# Reading a nanobody's interface with a toxin

Our starting design is a nanobody that meets its target, a toxin, through all three binding loops (CDRs) and part of its framework.

Target: MNYFLHFLCYSNKKHYICNIKREASMKYSELHRKLRKAGCYPTNRVIAGHPEWYSPLTGKYFPTSHHEKQEVASGTLRKIYRDAGL

Starting design: QVQLQESGGGLVQAGGSLRLSCAASGITGRVLAMAWYRQTPGKQRERIAIIVINGRTNYVDSVKGRFTISRDDAKNTMYLQMNSLIPEDTAVYYCNLLIMSGGIPSHFWGRGTQVTVSS

Predicted structure:
């Protein structure tokens, strides 16, 4: 789940508005749900010790993780999005 | 046994339209995507349009805005509406079904239907 955060920065007795855009960290459970929604599907194979997924859109296979509660590192998430065609 | 049958091909004048149909039967497993490919003599078969099971579509640039893939899930049939045809669209068109069975994705192909666009 991605959040765009507006938050208020507080300093002493003054209030400042700080606009920070950041994507909330994503767990593999959410990533897998997004991948299925995009038409990707897990194969029964393993890439470098990780479960293999396939994207019909790109024709590419890519690894994810069985550790559904772990957060996806930002670089890994970007690569998976590219390989999945998101 | 998965079988795919294309229909709707033929001879058409440049600027004309055709609608291809692909009827599927014998599906065993989970359908991940349906696609149209085409092949001209001496070249490799290329995917020109795909629709994934959730309805998301993608097209190669040469057909964007002119071709539309769609499906009727109740009839296990997919379609390719081809408008503004040009002679370069002349090819054998194949429907393709991507099925996941036992964790293995496999492509299934129709026999193809000839489309010939004359100028």
């Amino acid at each position: 789940m991605n959040y765009f955060l507006h938050f208020l920065c507080y300093s002493n007795k003054k209030h400042y508005i700080c606009n920070i855009k950041r994507e909330a960290s994503m767990k593999y459970s959410e990533l897998h749900r997004k991948l299925r929604k995009a038409g990707c599907y897990p194969t029964n194979r393993v890439i470098a010790g990780h479960p293999e997924w396939y994207s019909p859109l790109t024709g590419k296979y890519f690894p994810t993780s069985h550790h559904e509660k772990q957060e996806v590192a930002s670089g890994t998430l970007r690569k998976i999005y590219r390989d999945a065609g998101l | 046994q998965v079988q795919l049958q294309e229909s709707g091909g033929g001879l058409v004048q440049a600027g004309g339209s055709l609608r291809l149909s692909c009827a599927a039967s014998g599906i065993t497993g989970r359908v991940l995507a349906m696609a149209w490919y085409r092949q001209t003599p001496g070249k490799q078969r290329e995917r020109i349009a795909i629709i994934v099971i959730n309805g998301r579509t993608n097209y190669v640039d040469s057909v964007k805005g002119r071709f539309t893939i769609s499906r009727d899930d109740a009839k296990n049939t997919m379609y390719l509406q081809m408008n503004s045809l040009i002679p370069e669209d002349t090819a054998v068109y194949y429907c393709n079904l991507l099925i996941m069975s036992g964790g293995i994705p496999s492509h299934f192909w129709g026999r193809g239907t000839q489309v010939t666009v004359s100028s």

Numbering runs sequentially along each chain, not by an antibody scheme. The binder's CDR1 rests against the target's Tyr41, its CDR2 and framework Arg47 gather around the target's Pro56 and Leu57, and its CDR3 reaches the target's Asn44 and Tyr54.

All structures and binding effects here are computed predictions, not experimental findings. Every substitution is made in the binder and judged against the reference, the best design so far.

## Ala33 to Ile

Ala33, in CDR1, grazes the target's Pro56. Will Ile let the binder engage more strongly?

Prediction: No, far less strongly. No reliable pose emerges; perhaps a branched side chain has no room here.

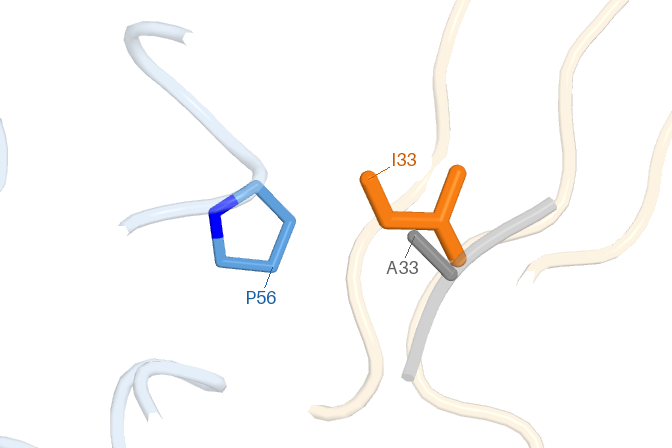
Ala33 to Ile beside the target's Pro56, with the old side chain gray, the new one orange and target residues blue. In every panel, a dashed line is a polar contact in that particular model; the discussion ignores those that don't recur across predictions.

## Val52 to His

Val52, in CDR2, lies against the target's Gly39 and Leu57. Does His cost us any binding?

Prediction: Yes, a great deal. The placement becomes uncertain, and the ring may be too bulky for this spot.

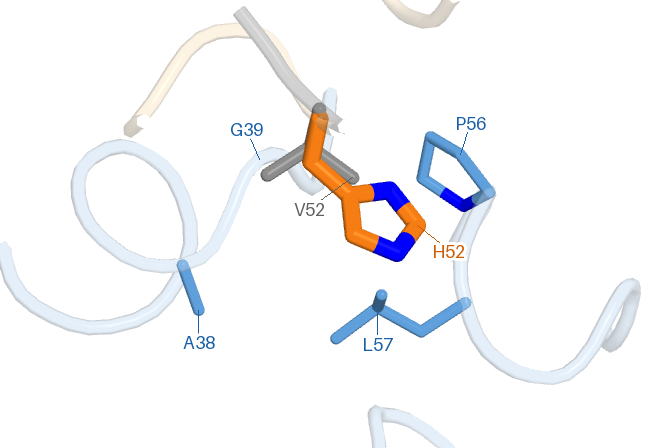
Val52 to His, overlaid on the earlier pose, with the target's Ala38, Gly39, Pro56 and Leu57.

## Asn58 to Gly

Asn58, in CDR2, only brushes the target's Leu57. Claim: the Gly variant binds better. Agree or disagree?

Prediction: Disagree; it's about equal. Gly keeps that faint contact, and the binder's Arg56 gains a hydrogen bond to the backbone of the target's Ala38. The Asn side chain seems dispensable in this pose, but the reference stays.

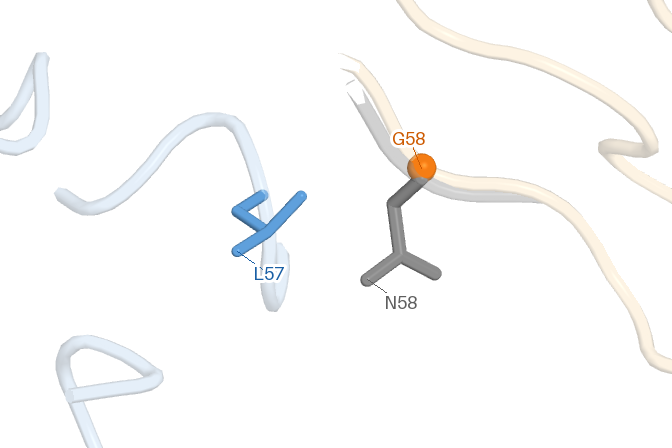
Asn58 to Gly beside the target's Leu57.

## Arg56 to Ile, Ile104 to Glu, His107 to Leu

Arg56, in CDR2, leans on the target's Leu57 and hydrogen-bonds to its Gly85 backbone. In CDR3, Ile104 and His107 skim the target's Asn44 and Tyr54, respectively. Where does this design stand?

Prediction: Behind the reference, with no dependable pose. Losing Arg56's contacts could matter, but the three substitutions cannot be separated.

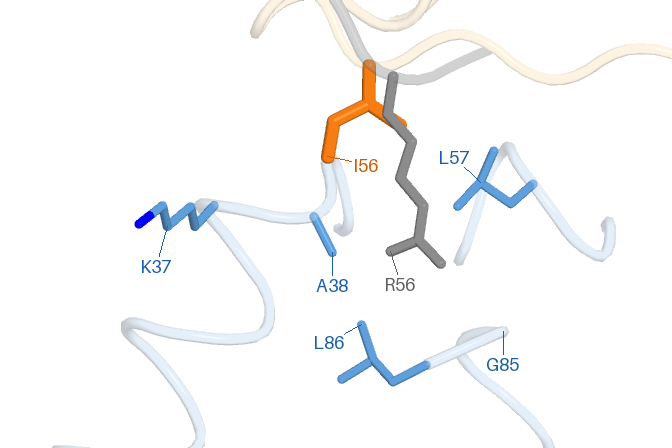
Arg56 to Ile with the target's Lys37, Ala38, Leu57, Gly85 and Leu86.

## Arg56 to Asp

Now Arg56 changes alone, with its contacts to the target's Leu57 and Gly85 at stake. Will Asp strengthen engagement?

Prediction: No, it weakens it. The pose is unresolved. Asp probably lacks the reach, and it cannot donate Arg's hydrogen bond.

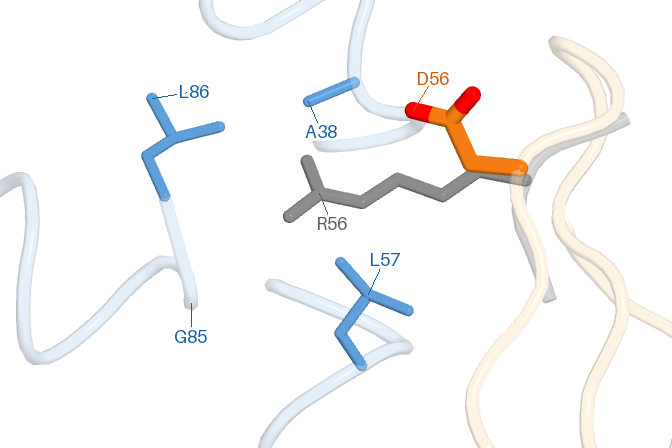
Arg56 to Asp with the target's Ala38, Leu57, Gly85 and Leu86.

## Ile50 to Gln

Ile50, in CDR2, nestles against the target's Pro56 and Leu57. Does Gln cost us anything?

Prediction: Yes, binding weakens. The model settles on no clear pose; a polar amide likely suits these nonpolar partners poorly.

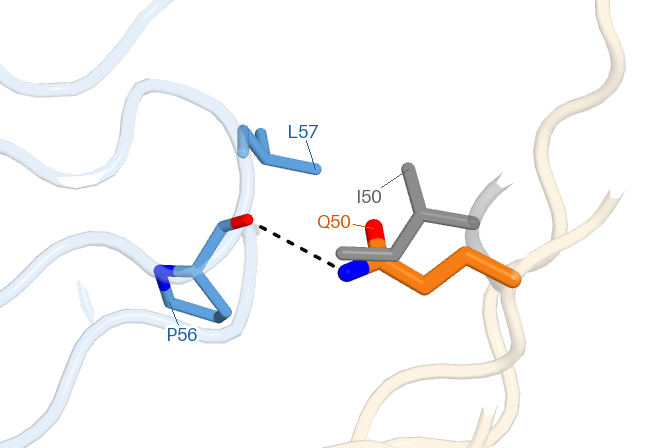
Ile50 to Gln beside the target's Pro56 and Leu57.

## Leu32 to Phe, Ile50 to Leu, Leu98 to Val

Leu32 touches the target's Tyr41, Ile50 its Pro56 and Leu57, and Leu98 its Tyr54 and Pro56. Claim: this design binds better. Agree or disagree?

Prediction: Disagree; it binds worse, and its placement is doubtful. All three remain hydrophobic, so shape may matter, though we cannot say at which position.

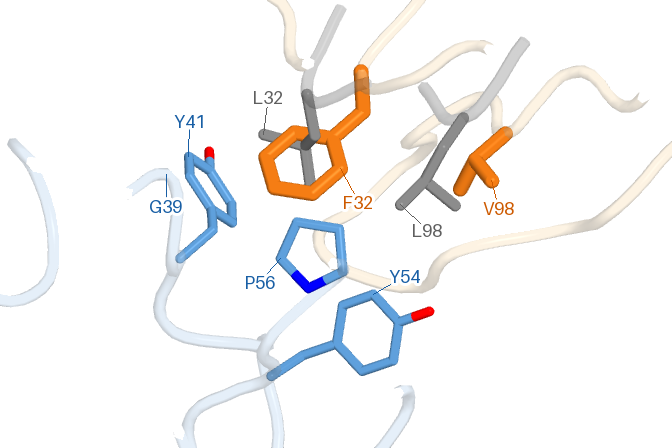
Leu32 to Phe and Leu98 to Val with the target's Gly39, Tyr41, Tyr54 and Pro56.

## Ile50 to Phe

Here an aromatic ring replaces Ile50 against the target's Pro56 and Leu57. Where does that leave us?

Prediction: Behind the reference. No trustworthy pose appears. Hydrophobicity alone seems insufficient, and the ring may fit badly.

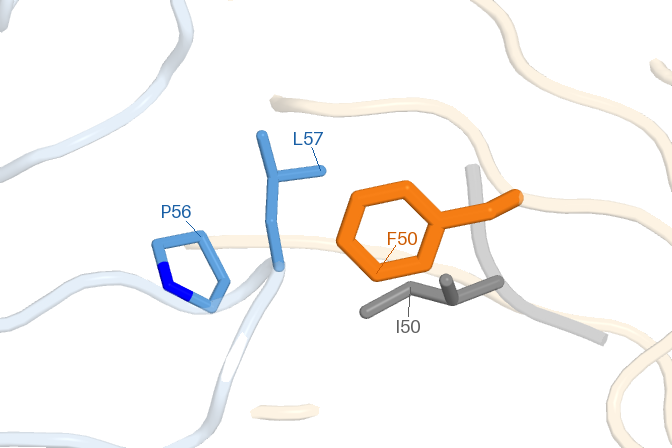
Ile50 to Phe beside the target's Pro56 and Leu57.

## Ile50 to Glu

Next, Ile50's place against the target's Pro56 and Leu57 goes to Glu. Will the binder engage more strongly?

Prediction: No, much less strongly. The pose is uncertain. Burying a charge against nonpolar side chains is costly, which could explain the larger loss.

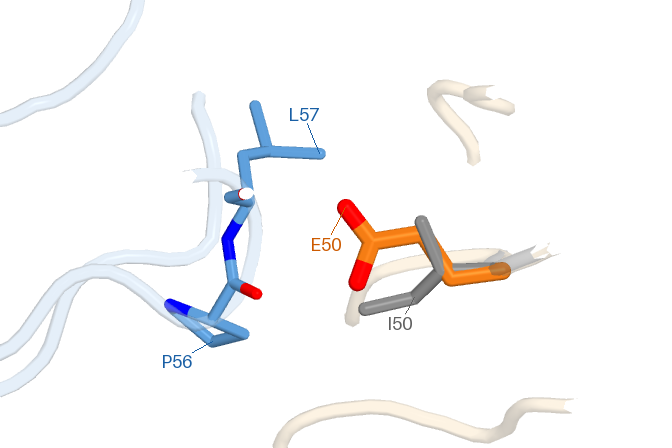
Ile50 to Glu, overlaid on the earlier pose, with the target's Pro56 and Leu57.

## Gly102 to Ala

The backbone of Gly102, in CDR3, hydrogen-bonds to the target's Asn44. Does Ala cost us anything?

Prediction: No cost; binding holds about level. The bond survives, presumably because it needs no particular side chain. The reference is unchanged.

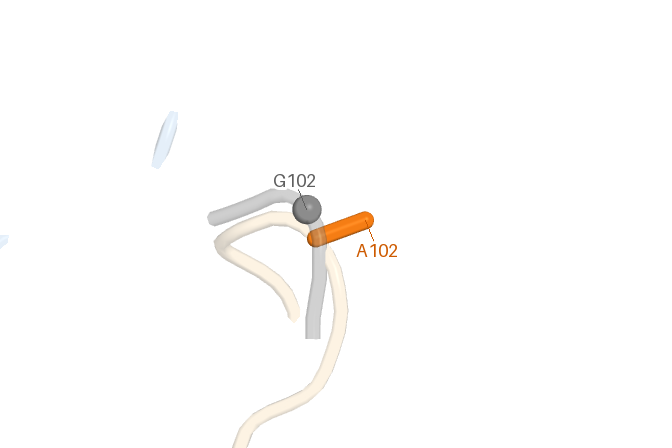
Gly102 to Ala, with no target residue close enough to draw.

## Val52 to His, Arg56 to Ile, Ile104 to Thr

Val52 contacts the target's Gly39 and Leu57, Arg56 its Leu57 and Gly85, and Ile104, faintly, its Asn44. Claim: this combination binds better. Agree or disagree?

Prediction: Disagree; it binds far worse, without a credible pose. His52 alone was similarly damaging and may be enough to explain this.

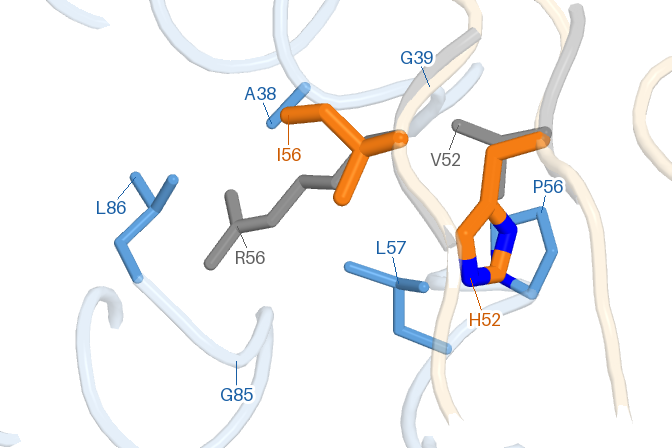
Val52 to His and Arg56 to Ile, overlaid on the earlier pose, with the target's Ala38, Gly39, Pro56, Leu57, Gly85 and Leu86.

## Arg30 to Glu

Arg30, in CDR1, lies along the target's Tyr41. Where does reversing its charge put us?

Prediction: Far ahead, making this the new reference. Glu30 holds no lasting contact, but the pose shifts.

The binder's Val52 trades the target's Gly39 for Pro56, and its Asn54 gives up a hydrogen bond to the target's Lys37 backbone to rest against Ala38. The binder's Asn58 now hydrogen-bonds to the target's Leu57 backbone, while its Leu98 leaves the target's Tyr54. The gain plausibly comes from this reseating.

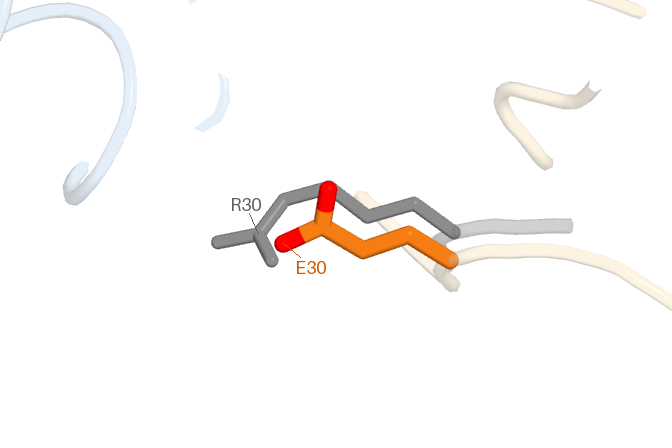
Arg30 to Glu, with the old binder overlaid on the new pose and no target residue close enough to draw.

## His107 to Glu

In this pose His107 has no persistent target contact. Will Glu let the binder engage more strongly?

Prediction: Yes, more strongly, and Glu107 carries forward. It has no stable partner either, so contacts do not explain the gain. Distant attraction to this Lys- and Arg-rich target is one possibility.

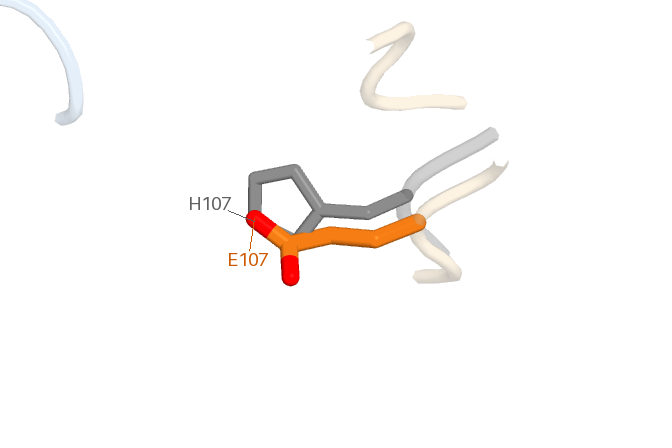
His107 to Glu, with no target residue close enough to draw.

## Glu30 to Arg, Val52 to Thr, Asn54 to Asp

Glu30 has no regular partner, Val52 touches the target's Pro56 and Leu57, and Asn54 its Ala38. Do these substitutions cost us anything?

Prediction: No, binding improves, and all three enter the reference. The restored Arg30 hydrogen-bonds to the target's Arg36 backbone, Thr52 keeps only the target's Leu57, and Asp54 stays against its Ala38. No single substitution can take the credit, but Arg30 appears compatible with the shifted pose.

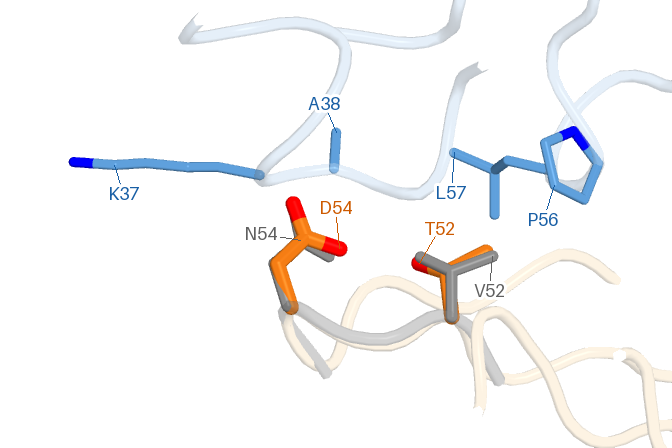
Val52 to Thr and Asn54 to Asp with the target's Lys37, Ala38, Pro56 and Leu57.

## Thr52 to Ile

Thr52 rests against the target's Leu57. Claim: the Ile variant binds better. Agree or disagree?

Prediction: Disagree; it binds worse. Ile reaches the target's Ala38 and Pro56 as well as Leu57, but the binder's Asp54 loses its contact with Ala38. Extra bulk may crowd the loop, so more contact need not mean a better fit.

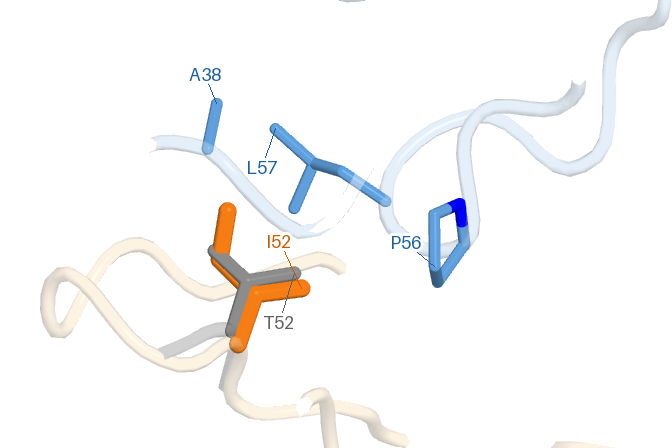
Thr52 to Ile with the target's Ala38, Pro56 and Leu57.

## Arg56 to Leu

Arg56 now spans the target's Leu57 and Leu86. Where does the Leu variant stand?

Prediction: Behind the reference. The new side chain retains only the target's Leu57, and the binder's Asp54 moves from the target's Ala38 to Lys37. As with Asp at position 56, insufficient reach is a likely reason.

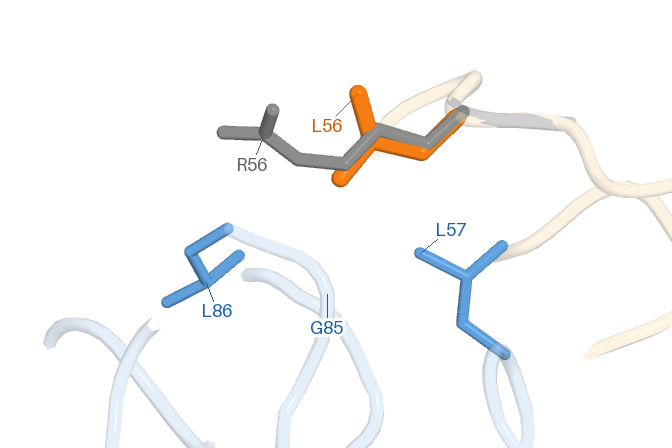
Arg56 to Leu with the target's Leu57, Gly85 and Leu86.

## Ile50 to Leu, Ile53 to Leu, Pro105 to Arg

Ile50 touches the target's Pro56 and Leu57, Ile53 its Ala38, and Pro105 its Tyr41. Will these substitutions strengthen engagement?

Prediction: No, they weaken it greatly. Leu50 keeps both partners, Leu53 switches to the target's Lys37, and Arg105 adds a hydrogen bond to its Tyr41 contact. The binder's Thr52 gains the target's Ala38, and its Asp54 meets the target's Lys37, forming a backbone hydrogen bond.

However, the binder's Arg30 and Arg47 lose their hydrogen bonds to the backbone of the target's Arg36 and Leu57, respectively. Those losses may outweigh the gains, though no one substitution can be blamed.

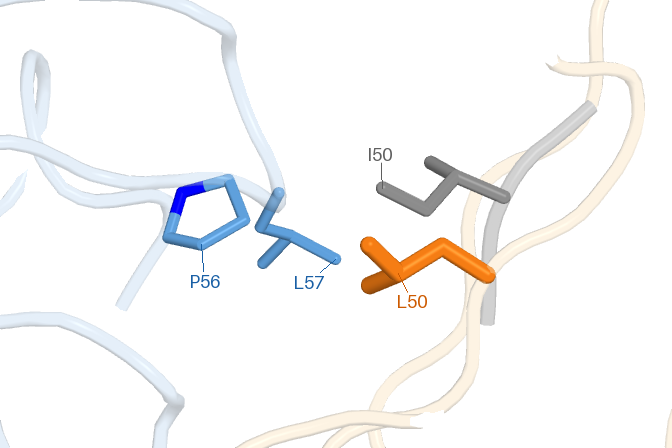
Ile50 to Leu beside the target's Pro56 and Leu57.

## What this target wants

The best design carries Val52 to Thr, Asn54 to Asp and His107 to Glu, with Arg30 restored. It is predicted to bind far better than the start, with a confidently modelled interface.

Final design: QVQLQESGGGLVQAGGSLRLSCAASGITGRVLAMAWYRQTPGKQRERIAIITIDGRTNYVDSVKGRFTISRDDAKNTMYLQMNSLIPEDTAVYYCNLLIMSGGIPSEFWGRGTQVTVSS

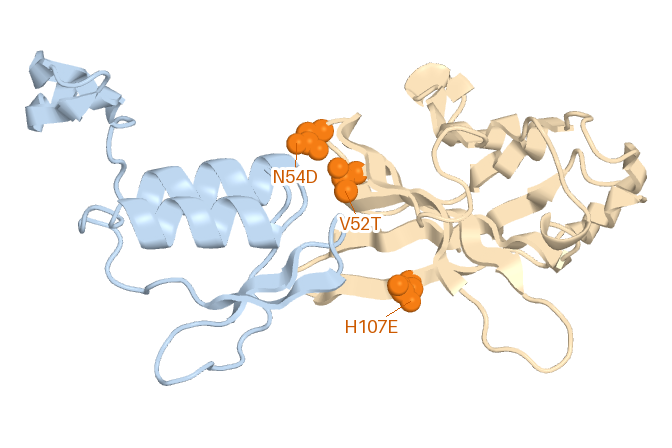
The final complex, with the target pale blue, the binder pale orange and side chains that differ from the start as orange spheres.

The predictions favor a close fit around the target's Pro56 and Leu57. On the binder, that means branched, nonpolar Ile at 50, a compact residue such as Thr at 52 and a long Arg at 56, with Leu98 alongside.

In the favored pose, the binder's Arg30, Arg47 and Asn58 hydrogen-bond to the target's backbone. Its Ile53 and Asp54 cover the target's Ala38, while its Leu32, Met100 and Pro105 surround the target's Tyr41. Glu is preferred at binder position 107, despite making no lasting contact.

The predictions argue against bulk at binder positions 33 and 52, polar, charged or aromatic replacements at 50, and shorter side chains at 56. They also caution against gaining new contacts at the expense of established backbone hydrogen bonds.